Side-chain replacements in a nanobody against a phage tape-measure protein

A tryptophan in a surface loop, flanked by a glutamate and a second tryptophan, marks this aromatic and acidic site on a Caudoviricetes tail length tape-measure protein. All structures and binding effects described here come from computer prediction, and none from laboratory measurement.

Target sequence: MTEYKDLKMKYTENDIKEGTKLRCTKTIPEWWQLGKVYTVSLNDGILQITDDNGDGAYTDFMLDCLNGNYTTLSFEIVEE

Starting nanobody: EVQLVESGGGLVQAGGSLRLSCVASGITIGNHMMAWYRQPPGNERDWVATISKTKTKYADSVKGRFTVSRDNAKNTLYLQMNSLEPEDTATYYCWDRRRSIWGQGTLVTVSS

A model of the two together, with the target as the first chain:
Amino acid sequence: MTEYKDLKMKYTENDIKEGTKLRCTKTIPEWWQLGKVYTVSLNDGILQITDDNGDGAYTDFMLDCLNGNYTTLSFEIVEE
Amino acid sequence: EVQLVESGGGLVQAGGSLRLSCVASGITIGNHMMAWYRQPPGNERDWVATISKTKTKYADSVKGRFTVSRDNAKNTLYLQMNSLEPEDTATYYCWDRRRSIWGQGTLVTVSS
């Protein structure tokens, strides 16, 4: 099967839900660790990812990281 | 509507100082993570400084010369820039991490 599902051109909100796992692939030091997997949580009705200092960021941030919109920060969605 | 507006940029001679301001509206900056970035002419946007509830961090190129701070009563983020060098010439942006919101930028030109 010539599946092209693995080629993702752009992530959207539909790709992120409670439990989605994001691996940090590029970071500013000390808030995210390179290679560490972070899990999206639902807090007060808001999906967020929480850095190692306890500071949260929302879906807008996650999408910009996933879609390559920062020079200093990047994540990838990982299975399971 | 959430908006970040930078100001305080301009032309300054090397060795001089400037203070940039970033006024937020529609969102309270409080103790949330905010940052300054800069984009030198013809280059990508580079990280300068980050402020969070408990910590500040600086790029190596600006440590000891730049200080990030905020005034919650004015809902304003600041960047104090001292001992400016021509290599600091850039458009400076403030950034709200939680919502991934950028300001429009303010130009700083440092002449030799």
């Amino acid at each position: 099967m010539t599946e092209y599902k693995d080629l993702k051109m752009k992530y959207t909100e539909n790709d992120i839900k409670e439990g989605t796992k994001l691996r940090c692939t590029k970071t500013i030091p000390e808030w995210w660790q390179l290679g560490k997997v972070y899990t999206v949580s639902l807090n007060d009705g808001i999906l967020q990812i929480t850095d190692d200092n306890g500071d949260g960021a929302y879906t807008d941030f996650m999408l910009d990281c996933l879609n390559g919109n920062y020079t200093t920060l990047s994540f990838e969605i990982v299975e399971e | 509507e959430v908006q970040l507006v930078e100001s305080g940029g301009g032309l300054v001679q090397a060795g001089g100082s400037l203070r940039l301001s970033c006024v937020a509206s529609g969102i309270t900056i409080g103790n949330h993570m905010m940052a300054w970035y800069r984009q030198p002419p013809g280059n990508e946007r580079d990280w300068v400084a980050t402020i969070s509830k408990t910590k500040t961090k600086y790029a190596d190129s600006v440590k000891g010369r730049f200080t990030v701070s905020r005034d919650n009563a004015k809902n304003t983020l600041y960047l104090q820039m001292n001992s400016l060098e021509p290599e600091d010439t850039a458009t400076y942006y403030c950034w709200d991490r939680r919502r991934s919101i950028w300001g429009q930028g303010t130009l700083v030109t440092v002449s030799s």

Residues are numbered sequentially along each chain, without an antibody numbering scheme. The landmark tryptophan is target Trp31, which meets the binder's CDR1 and CDR2 loops. The binder's CDR3 lies against target Tyr58 and Phe61, while its framework reaches target Ile28 and Tyr70 through Thr72. Each candidate is built on the baseline, meaning the best design so far, and compared with it.

1. Under R97L, the predicted affinity of this binder moves sharply downward. Binder Arg97 rests against target Trp32 and Phe61, forms a salt bridge with target Asp51 and hydrogen bonds to the backbone of target Asp55. The candidate has no reliable bound structure, but leucine cannot make those polar bonds, which may explain the loss.

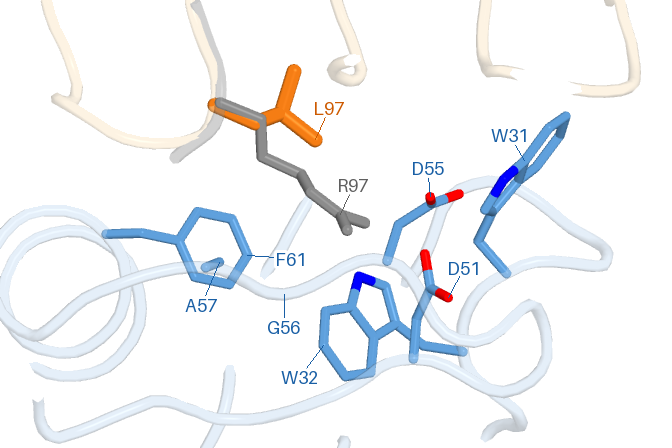
R97L is laid onto the baseline pose, with the old side chain gray, the new one orange and target residues, including Trp32, Asp51 and Phe61, blue. The close-ups each come from a single predicted structure, whose polar contacts are dashed; a bond that most other predictions lack is treated as absent in the text.

2. If you make R97H and R98P together, predicted binding goes far down. Binder Arg98 lies against target Tyr58, and their backbones share a hydrogen bond. Proline restricts the backbone and lacks an amide hydrogen, so it could disturb this pairing. The new contacts are uncertain, however, and either replacement could be responsible.

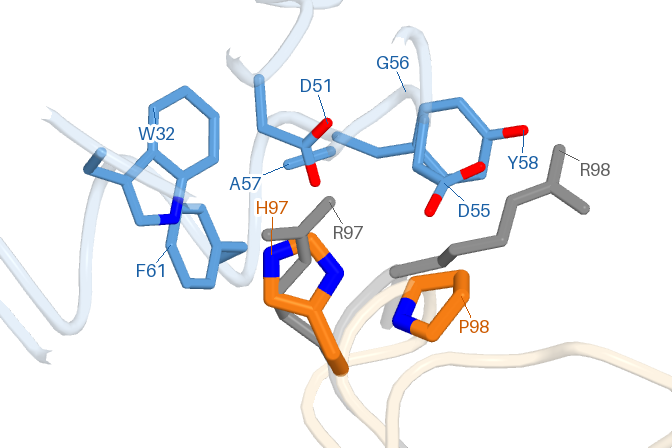
R97H and R98P appear with target Trp32, Asp51, Tyr58 and Phe61.

3. Following R97H and S100E, modelled binding is greatly reduced. Binder Ser100 sits against target Asp60 and hydrogen bonds to target Asp64 and Tyr70. Glutamate would bring negative charge close to both aspartates. Repulsion is plausible, but no clear pose emerges, and the histidine's effect cannot be separated out.

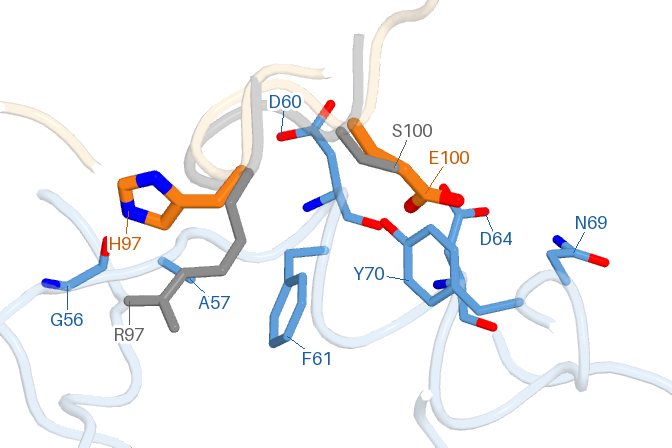
The S100E and R97H candidate is overlaid on the baseline pose near target Asp60, Phe61, Asp64 and Tyr70.

4. Swapped into the baseline, K57Y and R97Y severely impair predicted binding. Binder Lys57 touches target Trp31 and forms a salt bridge with target Glu30. This candidate trades flexible, charged side chains for bulky rings at both positions, and where it would dock is unclear.

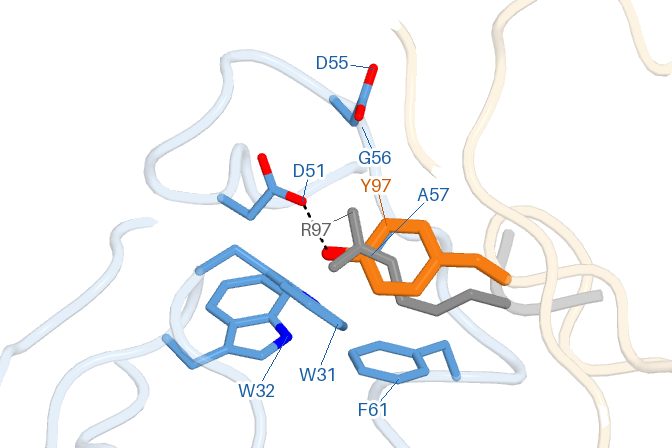
R97Y is shown among target Trp31, Trp32, Asp51 and Phe61.

5. Under R97T, computed affinity falls steeply. Threonine can hydrogen bond, but it is short and branches close to the backbone. It probably cannot reach target Asp51 as arginine does, although there is no dependable structure to confirm this.

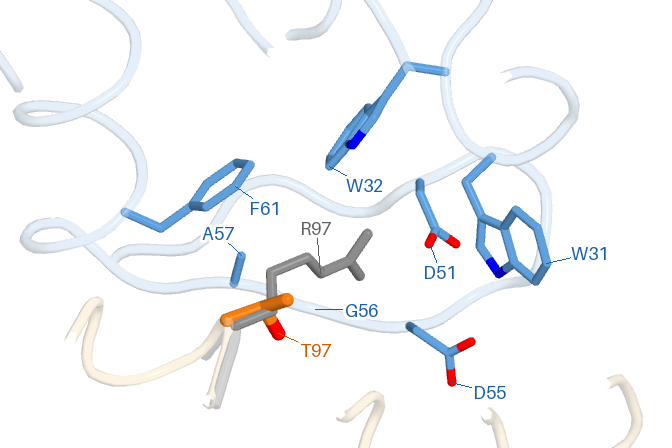
R97T is placed on the baseline pose beside target Trp32, Asp51 and Asp55.

6. If you make R97N, expected binding drops a long way. Asparagine offers an amide that could suit target Asp51, yet the binder finds no convincing placement. Its short side chain may hold that amide too far from its partners.

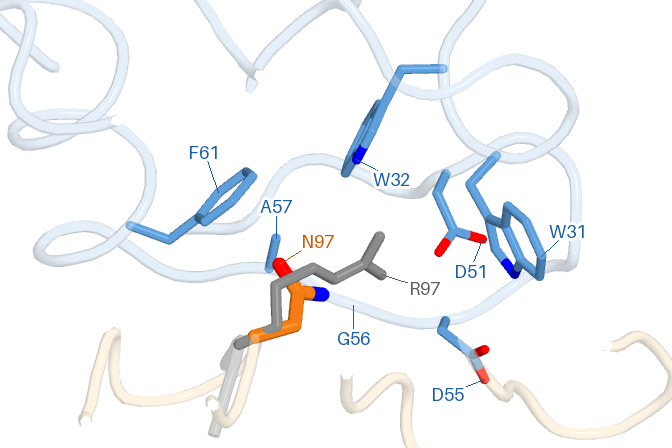
R97N is drawn with target Trp32, Asp51, Asp55 and Phe61.

7. Following K57H, predicted binding is much weaker. The flexible lysine that meets target Glu30 and Trp31 gives way to a shorter, mostly neutral ring. The ring may fit poorly there, or the charge may be missed when nothing compensates for it. The modelled complex is too uncertain to decide.

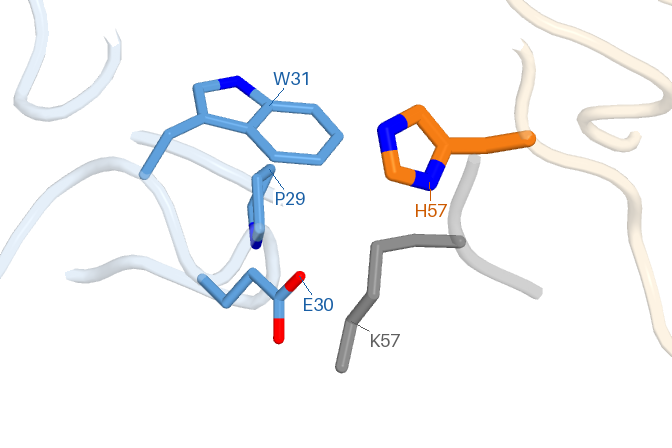
K57H appears beside target Pro29, Glu30 and Trp31.

8. Swapped into the baseline, R97K strongly impairs modelled binding. Lysine keeps the positive charge, so charge alone does not appear sufficient beside target Asp51. Arginine's flat end spreads its hydrogen bond donors in a way that lysine's amine cannot. That shape may matter, though the new contacts are unresolved.

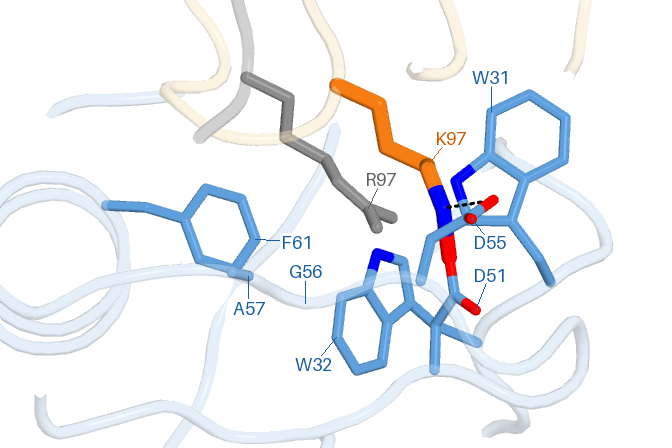
R97K is shown with target Trp32, Asp51, Asp55 and Phe61.

9. Under S52A and S100H, predicted affinity moves far downward. Binder Ser52 only grazes target Trp31 and Asp55, whereas binder Ser100 hydrogen bonds to target Asp64 and Tyr70. Histidine might crowd that second spot, but both hydroxyls disappear at once and no trustworthy pose distinguishes their effects.

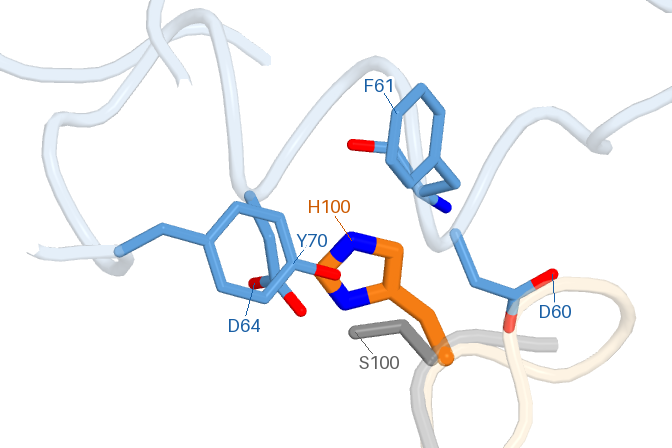
S100H is superimposed on the baseline pose among target Asp60, Phe61, Asp64 and Tyr70.

10. If you make S52K and R99K, computed binding goes down sharply. Binder Arg99 leans on target Tyr58, and lysine is a chemically mild substitute. At binder position 52, lysine adds considerable length near target Trp31. Crowding there is only a guess, since the candidate cannot be placed reliably.

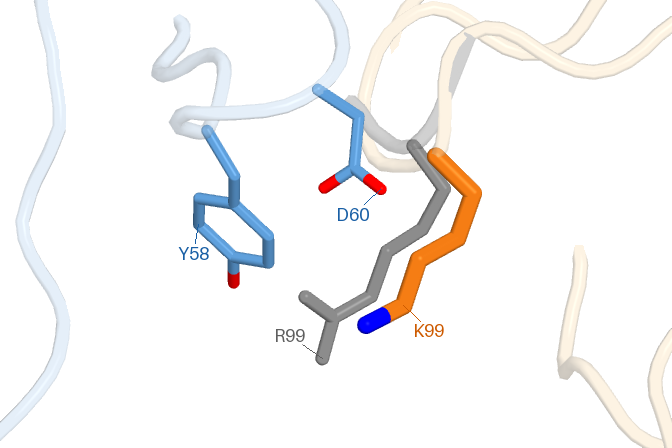
R99K is laid onto the baseline pose near target Tyr58 and Asp60.

11. Following R97Y alone, predicted binding is greatly reduced. This replacement is therefore damaging even without the K57Y of candidate 4. No firm pose results, but the rigid ring probably cannot follow arginine's path past target Trp32 and Phe61 to Asp51.

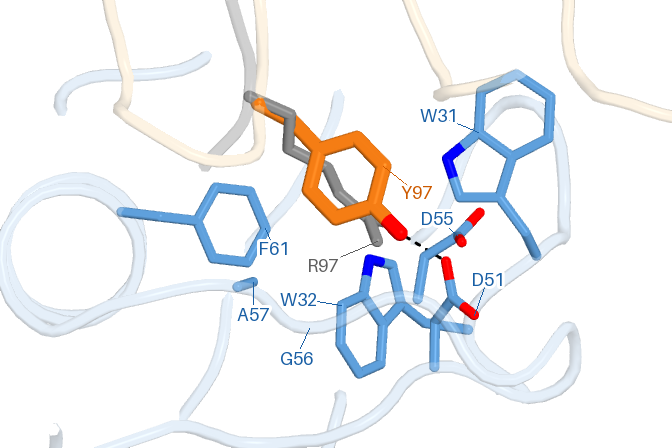
R97Y is drawn with target Trp32, Asp51, Ala57 and Phe61.

12. Swapped into the baseline, S52F and R98V heavily impair expected binding. Phenylalanine adds bulk near target Trp31, while valine puts a short, branched side chain where the binder's backbone pairs with target Tyr58. Either could spoil the fit, and the bound arrangement remains uncertain.

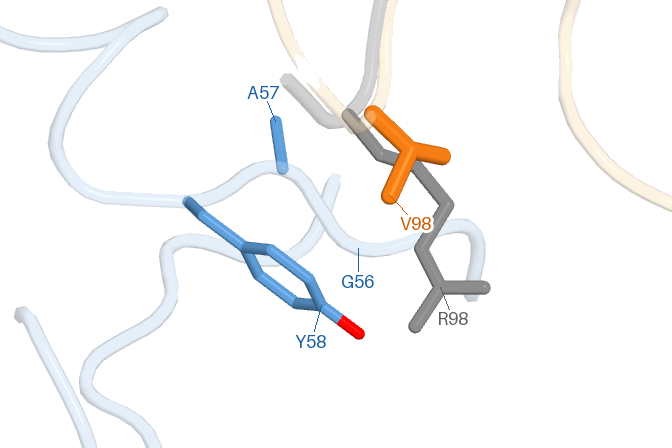
R98V is overlaid on the baseline pose beside target Gly56, Ala57 and Tyr58.

13. Under R98K, predicted affinity moves upward. Binder Lys98 keeps both the backbone pairing and the packing with target Tyr58, and it adds a hydrogen bond to the backbone of target Gly56. That extra bond, gained with no change in charge, plausibly explains the improvement. R98K is carried into the baseline.

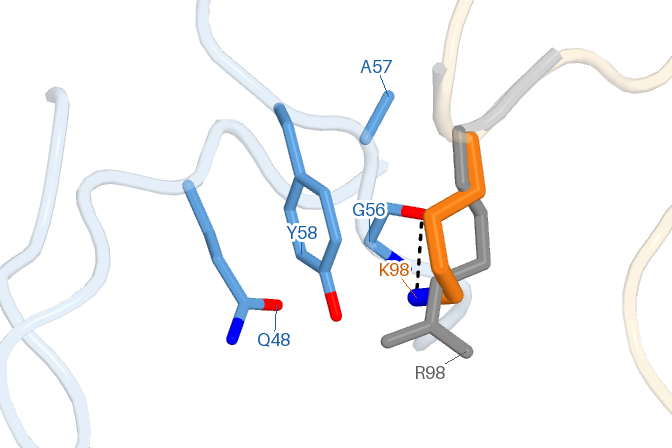
R98K appears with target Gln48, Gly56, Ala57 and Tyr58.

14. If you make K55N and R99Y, predicted binding stays about the same. In the current baseline, binder Lys55 hydrogen bonds to target Asn53, and asparagine exchanges that bond for contact with target Trp31. Binder Tyr99 lies against target Tyr58, as the arginine does. The exchanges may be neutral or may cancel, and neither is kept.

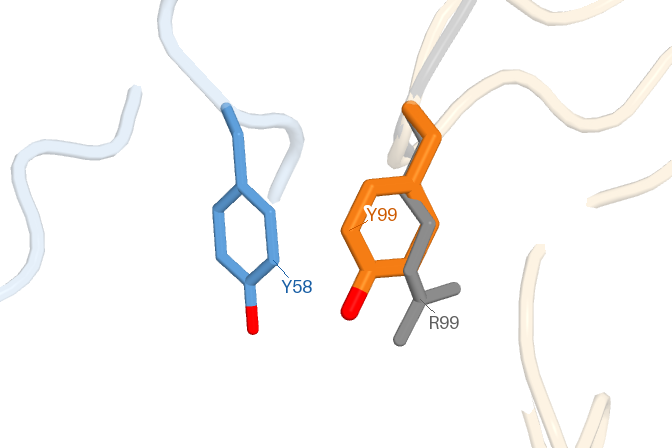
R99Y is shown beside target Tyr58.

15. Following K57Y and R97Y, now alongside binder Lys98, modelled binding is again much reduced. Tyrosines cannot maintain the salt bridges to target Glu30 and Asp51, and no credible pose shows anything replacing them. R98K does not rescue this pair.

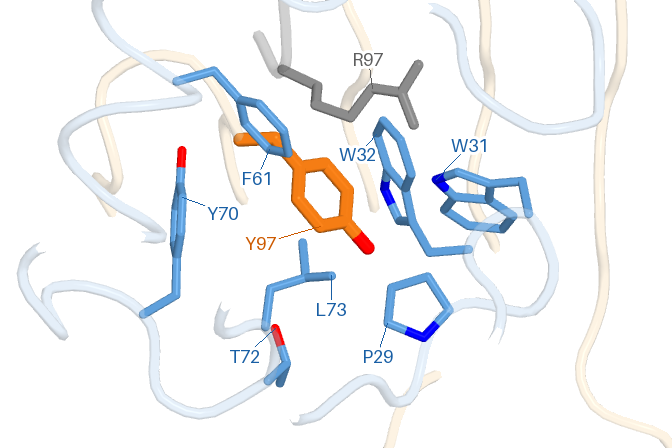
R97Y is drawn with target Trp31, Trp32, Phe61 and Tyr70.

16. Swapped into the baseline, K55I and S100T sharply impair predicted binding. Isoleucine's side chain cannot hydrogen bond to target Asn53. Threonine keeps a hydroxyl but adds a methyl group where binder Ser100 fits against target Asp60 and Phe61. Space may be tight there, but the pose is doubtful and neither replacement is tested alone.

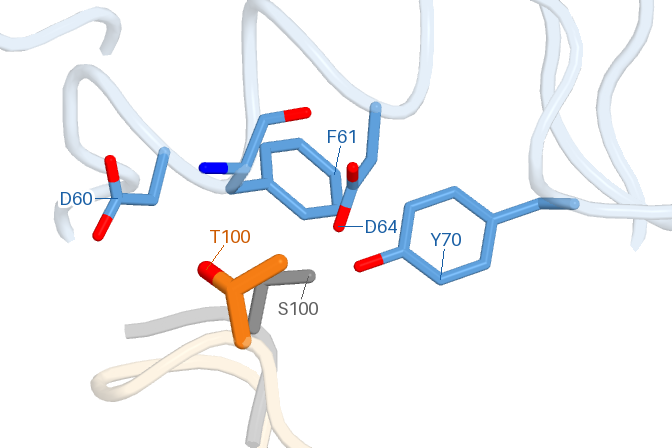
S100T appears among target Asp60, Phe61, Asp64 and Tyr70.

17. Under K57G and R97Q, computed affinity rises. Binder Gln97 gives up the salt bridge to target Asp51 and the bond to target Asp55. Instead it hydrogen bonds to target Trp32 and Asp51 and nestles against target Trp32, Ala57 and Phe61. Being one carbon longer than asparagine may give it the necessary reach. Binder Gly57 only brushes target Trp31, but binder Lys55 takes over the salt bridge to target Glu30, and binder Ser52 settles against target Trp31. Both replacements are kept, and neither can be credited alone.

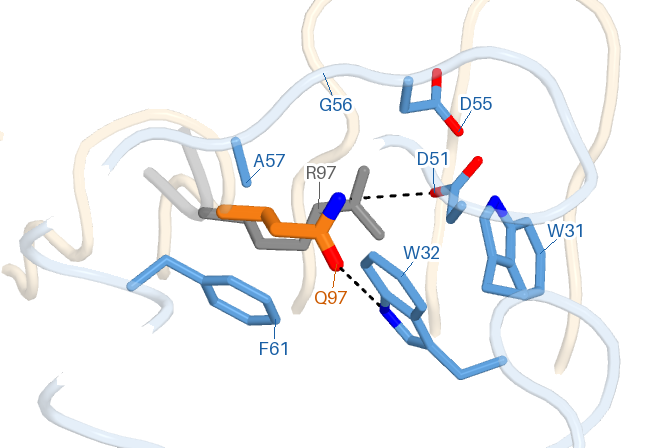
R97Q is shown with target Trp32, Asp51, Ala57 and Phe61.

The best design overall is candidate 17, which carries K57G, R97Q and R98K. Its interface is modelled with confidence, and its predicted binding is far better than that of the starting nanobody.

Final sequence: EVQLVESGGGLVQAGGSLRLSCVASGITIGNHMMAWYRQPPGNERDWVATISKTKTGYADSVKGRFTVSRDNAKNTLYLQMNSLEPEDTATYYCWDQKRSIWGQGTLVTVSS

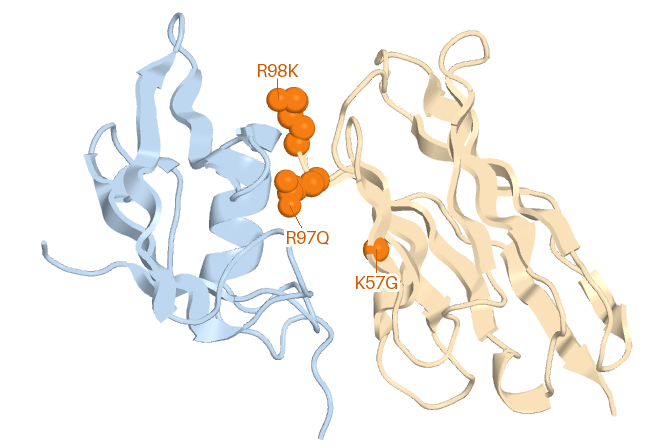
The whole final complex shows the target in pale blue and the binder in pale orange, with orange spheres for the side chains that differ from the start.

Against this target, the predictions favor a closely fitted, polar CDR3. Binder position 97 appears to need a fairly long side chain with a flat, hydrogen bonding end that reaches target Asp51: arginine, or glutamine when accompanied by binder Gly57. Lysine is preferred at binder position 98, where it bonds to target Gly56 and preserves the backbone pairing with target Tyr58. Serine at binder position 100 suits target Asp64 and Tyr70, and a lysine at binder position 55 or 57 pairs with target Glu30.

Several unchanged binder residues complete the modelled interface. Binder Met33, Thr50 and Ser52 surround target Trp31, and binder Trp95 and Trp102 cover the patch around target Tyr70. Binder Trp47 meets target Ile28 and Pro29, while binder Tyr37, Glu44 and Arg45 hold target Thr71 and Thr72.

The predictions disfavor leucine, threonine, asparagine, lysine and tyrosine at binder position 97, and histidine at 57. They also suggest avoiding histidine at 97, proline or valine at 98, and larger side chains at 52 or 100, although that evidence comes only from paired replacements.